# Minibinder design against a Vulcanisaeta polymerase beta nucleotidyltransferase domain-containing protein

Target sequence: MAFNEGYVYHSMSREERESLISRIRGILREYGVSLGIVFGSFVDLDEFRDIDIAVYGRGIDLNRVLSLGARLEEVLGIPVDVVSLMDVDPEFRLSILERGIVILEDVDGLYEALVSEALDELYLVRHEEDLVQ

Starting minibinder: QERARITIKTLERFIDIIEKHIESIEEKREEARRRGEDDDDDEELDRSLARLEAILENWREKFEQFLELEQ

Every structure and effect described here is a computed prediction, and none rests on a binding measurement.

## The two helices

A4Q/F14L/I17W makes the binder much less likely to bind, by the model. In the parent, here the starting design, F14 on helix 1 rests against target E112, V115, S116 and L119. Binder I17 only grazes target E112, and A4, in the N-terminal loop, has no lasting contact. The variant cannot be placed reliably on the target. Losing the aromatic ring while adding a bulky tryptophan one turn away may spoil the fit, though the effects cannot be separated.

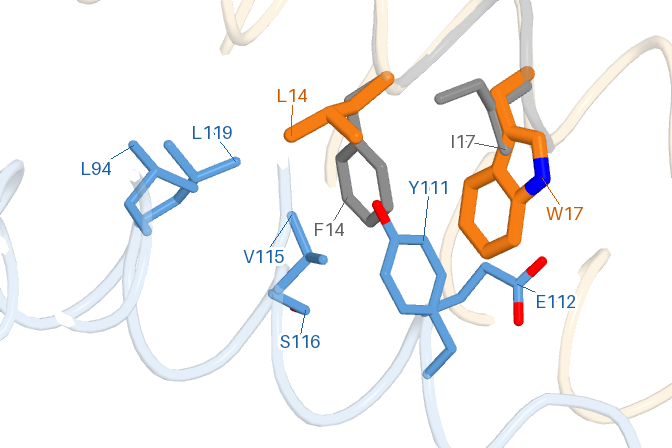
F14L and I17W overlaid on the parent's pose near target E112, V115, S116 and L119, with old side chains gray, new ones orange and target residues blue. Only one of the repeated predictions is pictured each time, with dashes for its possible hydrogen bonds; some don't hold up in repeat predictions, and the text doesn't count them.

H21E gives a poorer predicted binder. H21, further along helix 1, lies against target D108 and hydrogen-bonds to target E112. The variant has no dependable pose, but charge offers a likely explanation: a glutamate here would face acidic side chains that repel it.

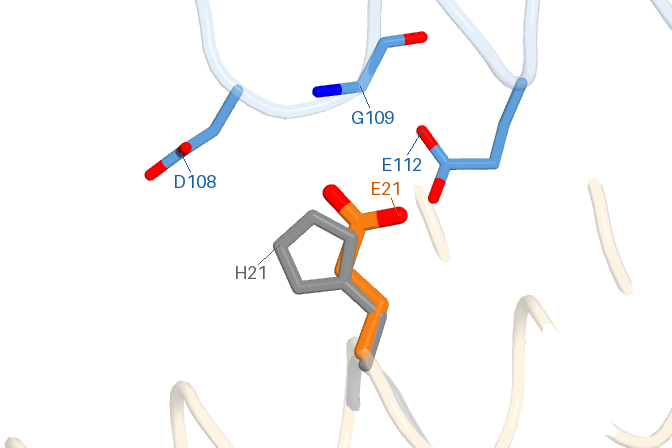
H21E overlaid on the parent's pose, beside target D108, G109 and E112.

The replacement N58R, on helix 2, is predicted to be strongly deleterious. The parent's asparagine only brushes target S116, and with arginine the model settles on no clear arrangement of the complex. So little contact is at stake that it does not explain a loss this large.

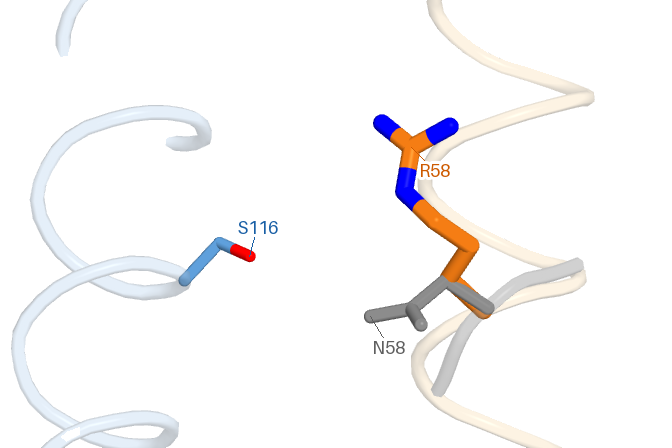
N58R overlaid on the parent's pose, next to target S116.

With H21Y/S48N/R51E, the binder is predicted to bind more weakly. All three positions face the target loop around D108. Binder H21 touches that residue and S48 skims it, while R51 hydrogen-bonds to its backbone and leans on target G109. The variant's placement is uncertain. Glutamate cannot donate the arginine's hydrogen bond and brings negative charge to an acidic surface, but the other replacements may contribute too.

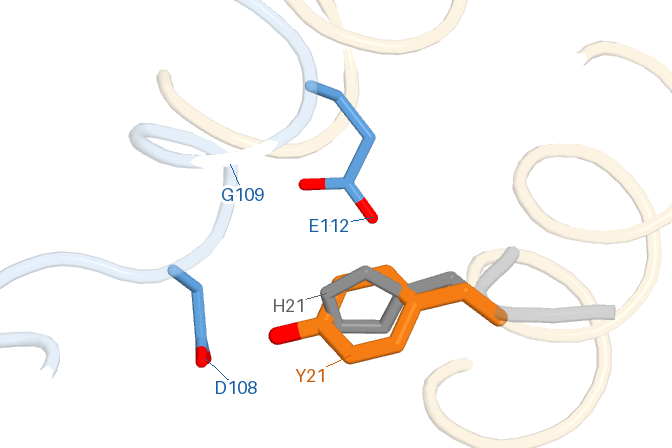
H21Y overlaid on the parent's pose, with target D108, G109 and E112.

## The N-terminus and the helical face

R3P/R5K/N58K is predicted to be beneficial, and becomes the parent. In the binder's N-terminal loop, R3 has only a glancing contact with target V125, whereas P3 sits against target R126. Position 5 makes no persistent contact as either arginine or lysine. On helix 2, K58 trades the asparagine's faint touch on target S116 for a salt bridge with target D120, and binder K62 loses its own bridge to that residue.

The gain could come from the proline stiffening the loop, from the new salt bridge, or from several effects together. Since N58R alone fares so badly, positive charge at position 58 is not a sufficient explanation.

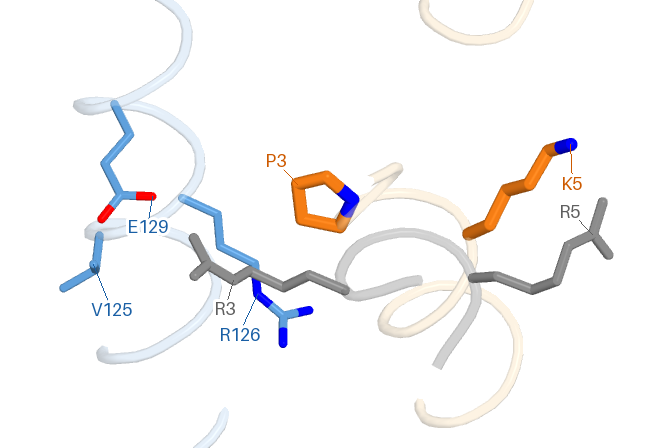
R3P and R5K near target V125, R126 and E129.

F14Y yields a far poorer predicted binder. The parent's phenylalanine lies against target E112, V115, S116 and L119, and the tyrosine variant finds no convincing pose. The only addition is a hydroxyl group, which suggests a snug, largely nonpolar site with either no room or no hydrogen-bond partner for it.

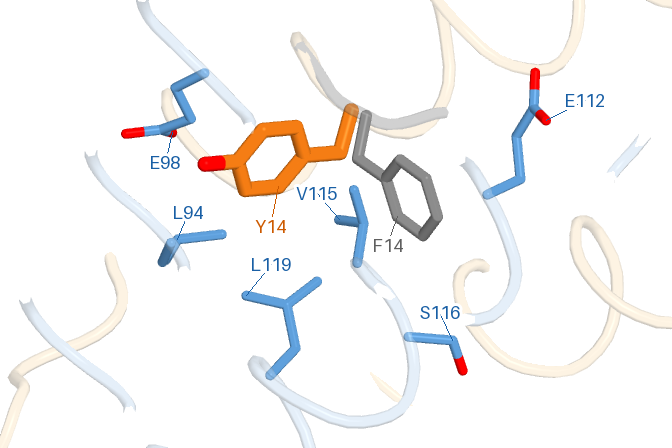
F14Y overlaid on the parent's pose, among target L94, E98, E112, V115, S116 and L119.

The variant F14L/I17L/R51E is predicted to bind much more weakly. It removes the F14 ring from its site by target V115 and L119, reshapes the light contact of binder I17 with target Y111 and E112, and gives up the hydrogen bond from R51 to the target D108 backbone. No trustworthy pose remains. F14L and R51E have each appeared in another unfavorable combination, so both are suspect, but neither is tested alone.

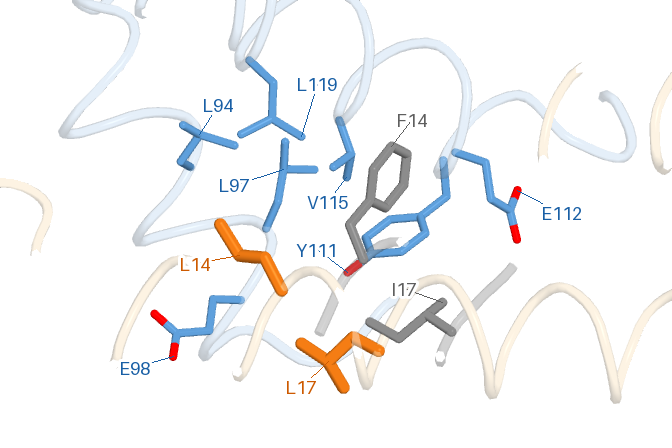
F14L and I17L with target L94, L97, E98, Y111, E112, V115 and L119.

Q1S is predicted to be neutral, and the parent is kept. Neither glutamine nor serine at the tip of the binder holds a contact with the target, which fits the lack of effect. Binder I6 newly touches target Y123, to no evident benefit.

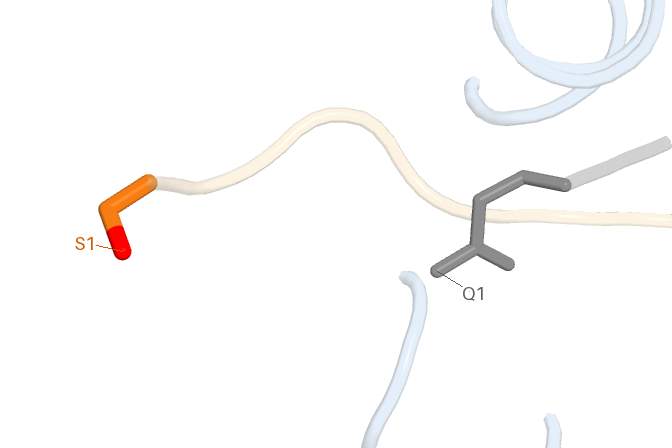
Q1S with the parent overlaid on the variant's pose, and no target residue near enough to draw.

By the model, R51K/L52I/I55A is far less likely to bind. This stretch of helix 2 covers the start of a target helix: R51 bonds to the backbone of target D108, L52 lies over target G109 and E112, and I55 meets target E112 and A113. The model cannot position the variant with any certainty. A shorter basic side chain, a β-branched one and a small alanine may together leave the surface poorly filled.

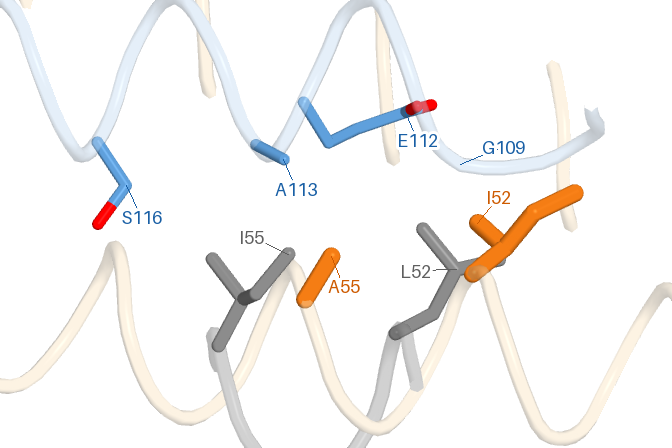
L52I and I55A facing target G109, E112, A113 and S116.

K62R leaves the predicted binding about unchanged and is not adopted. K62 on helix 2 is only just in reach of target D120 and Y123, whereas arginine forms a salt bridge with the aspartate and lies along the tyrosine. Binder I6 and Q65 also pick up contact with target Y123, the latter through a hydrogen bond. Extra contacts do not necessarily improve a prediction, and here binder K58 already pairs with target D120.

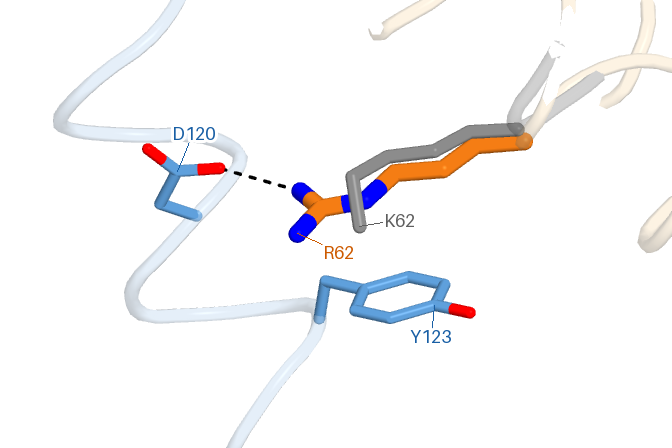
K62R beside target D120 and Y123.

## Around target D108 and D120

H21R/K62R is a better predicted binder and takes over as the parent. Where H21 touches target D108 and hydrogen-bonds to E112, R21 forms salt bridges with target E105, D108 and E112. R62 again pairs with target D120 and rests on Y123. Elsewhere, binder K58 gains a hydrogen bond to target S116, I55 moves its contact from target E112 to S116, and R51 lets go of target D108 and G109.

Because K62R alone is neutral in the same parent, the gain points to H21R, possibly helped by R62. A long, positively charged side chain appears to suit this acidic cluster, in keeping with the poorer prediction for H21E.

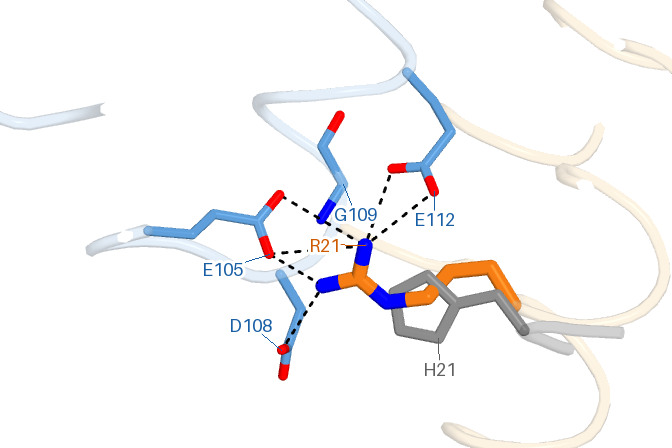
H21R among target E105, D108, G109 and E112.

The pair K58L/R62Q is predicted to be highly deleterious. In the parent, both positions form salt bridges with target D120, while K58 also hydrogen-bonds to target S116 and R62 lies against target Y123. The variant has no well-defined pose. Neither new side chain is charged, so the aspartate is probably left without a countercharge, although the share of each replacement is unknown.

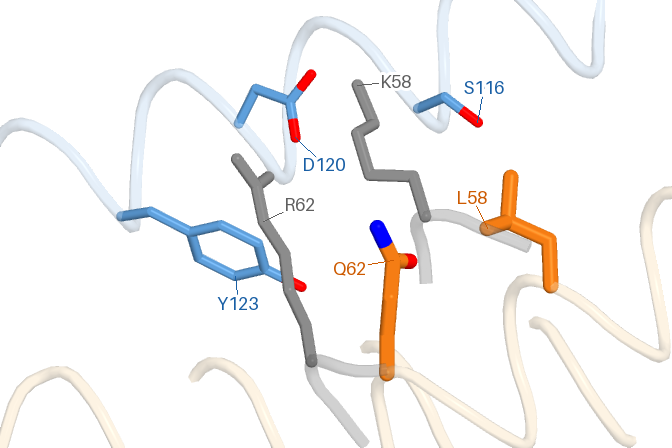
K58L and R62Q near target S116, D120 and Y123.

E44S/S48Y is predicted to weaken binding greatly. On helix 2, E44 hardly reaches target V107, but S48 in this parent sits against target D108 and hydrogen-bonds to its backbone. The model offers no credible placement for the variant. Tyrosine is probably too large to keep the serine's close approach to the loop, though E44S may play a part.

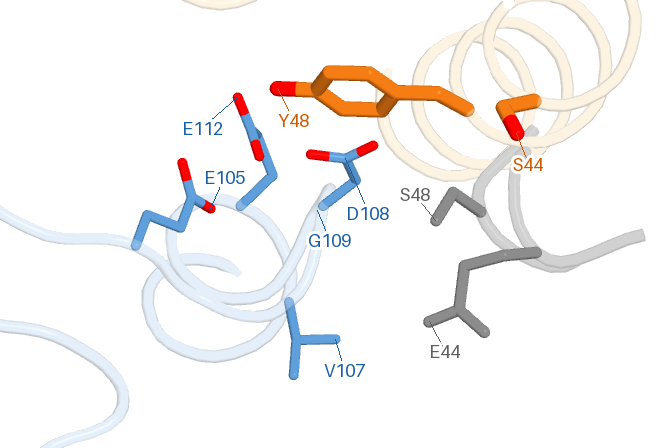
E44S and S48Y by target E105, V107, D108, G109 and E112.

With L52M, the binder is predicted to bind more tightly, and this variant becomes the parent. Methionine covers the same target residues as leucine, G109 and E112, but the binder's pose shifts. At the N-terminus, binder A4 and I6 gain backbone-to-backbone hydrogen bonds with target Y123, and K5 comes to rest on target V125. Binder I6 gives up its packing against target L119 and Y123, and F14 leaves target E112.

A flexible, unbranched methionine may let helix 2 settle differently over the glycine, allowing the distant N-terminal segment to pair with the target's strand. The contacts at position 52 alone do not account for the gain.

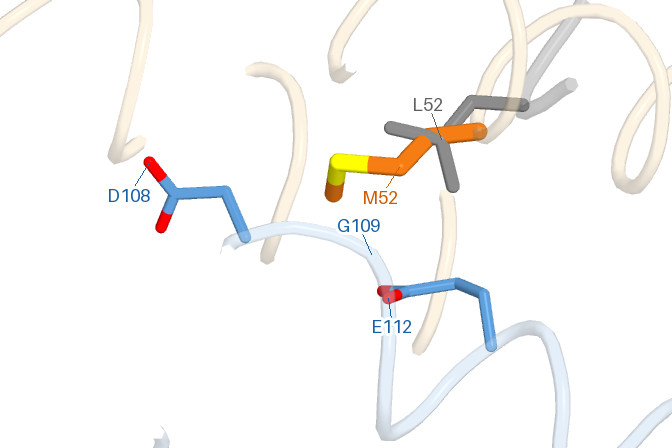
L52M over target D108, G109 and E112.

I25K makes no appreciable difference to predicted binding, so isoleucine stays. I25 on helix 1 touches target D108, and lysine keeps that contact while adding salt bridges with target E105 and D108. Binder K5, T7 and I8 also gain contacts, with target D130, L131 and L124 respectively. With binder R21 already serving the acidic cluster, a further charge may add little beyond the cost of stripping water from it.

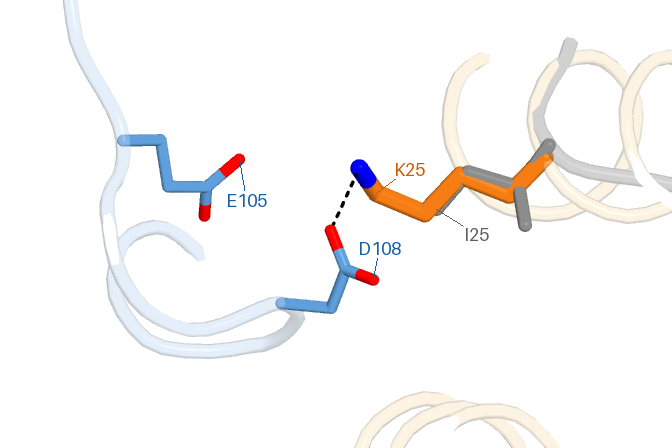
I25K next to target E105 and D108.

## The N-terminal loop and strand

P3L/A4P is less likely to bind, by the model. In this parent P3 has no stable contact, and L3 only skims target E129. A4 touches target E91 and shares a backbone hydrogen bond with target Y123, whereas P4 merely brushes target L122 and V125. Binder I6 loses its backbone bond to target Y123 and its contact with L124, and K5 leaves target V125. New contacts from binder I6 to target L119, and from W59 and R62 to target Y123, do not compensate. Proline lacks an amide hydrogen and restricts the backbone, so it may disrupt the strand pairing, but P3L could also be responsible.

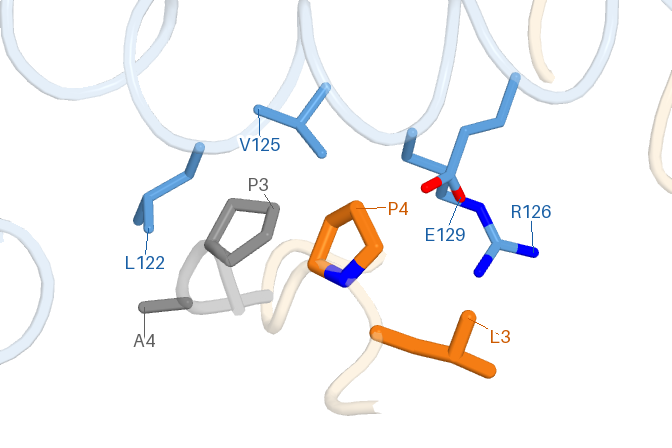
P3L and A4P near target L122, V125, R126 and E129, with the parent overlaid on the variant's pose.

P3L by itself produces a much poorer predicted binder, with no reliable pose. As P3 holds no lasting contact, lost contacts cannot explain this. Proline may instead shape the loop leading into the strand. The smaller loss with P3L/A4P would fit a neighboring proline restoring some rigidity, though that is only an inference.

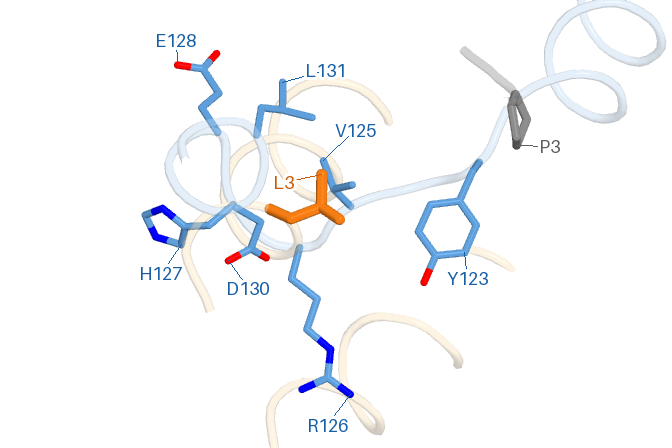
P3L overlaid on the parent's pose, near target Y123, V125, R126, H127, E128, D130 and L131.

## What the target asks of a binder

The best design is the L52M variant, which carries R3P/R5K/H21R/L52M/N58K/K62R relative to the start. It is a far better predicted binder than the starting design, and its interface is modelled with confidence.

Final sequence: QEPAKITIKTLERFIDIIEKRIESIEEKREEARRRGEDDDDDEELDRSLARMEAILEKWRERFEQFLELEQ

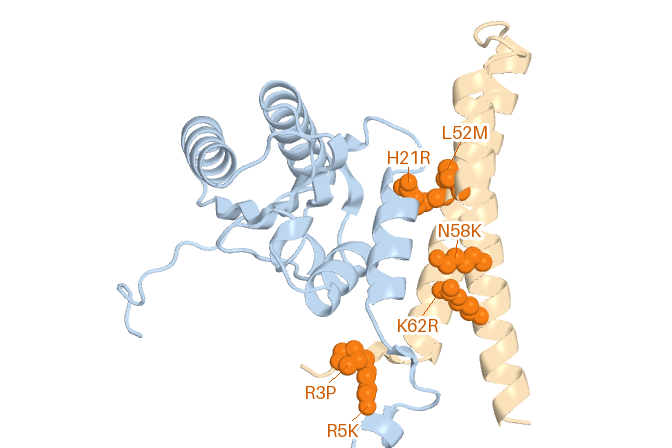
The whole final complex, with the target pale blue, the binder pale orange and side chains that differ from the start as orange spheres.

The predictions favor a nonpolar center. In the final pose, binder F14 sits among target L94, L97, E98 and V115, with I17 beside it on target E98 and Y111. Phenylalanine is preferred to tyrosine at 14, and both combinations containing leucine there fare badly. On helix 2, methionine is favored at 52, over target G109 and E112. Binder I55 and W59 cover the same target helix, with W59 hydrogen-bonding to target S116, although neither is varied alone.

Around this center, the predictions favor basic side chains facing the target's acids: binder R21 for target E105 and E112, K58 and R62 for target D120, and the untested R13 for target E98. Small, polar S48 bonds to the target D108 backbone. At the N-terminus, proline is favored at 3, ahead of a segment in which binder A4, I6 and I8 make backbone hydrogen bonds with target Y123 and V125.

The predictions argue against glutamate at binder position 21, leucine at 3, replacing asparagine with arginine at 58, and removing both charges that face target D120. Glutamate at 51 and tyrosine at 48 are also suspect, though seen only in combinations. Further salt bridges to an acid that already has a partner, as with I25K or K62R alone, bring no predicted gain.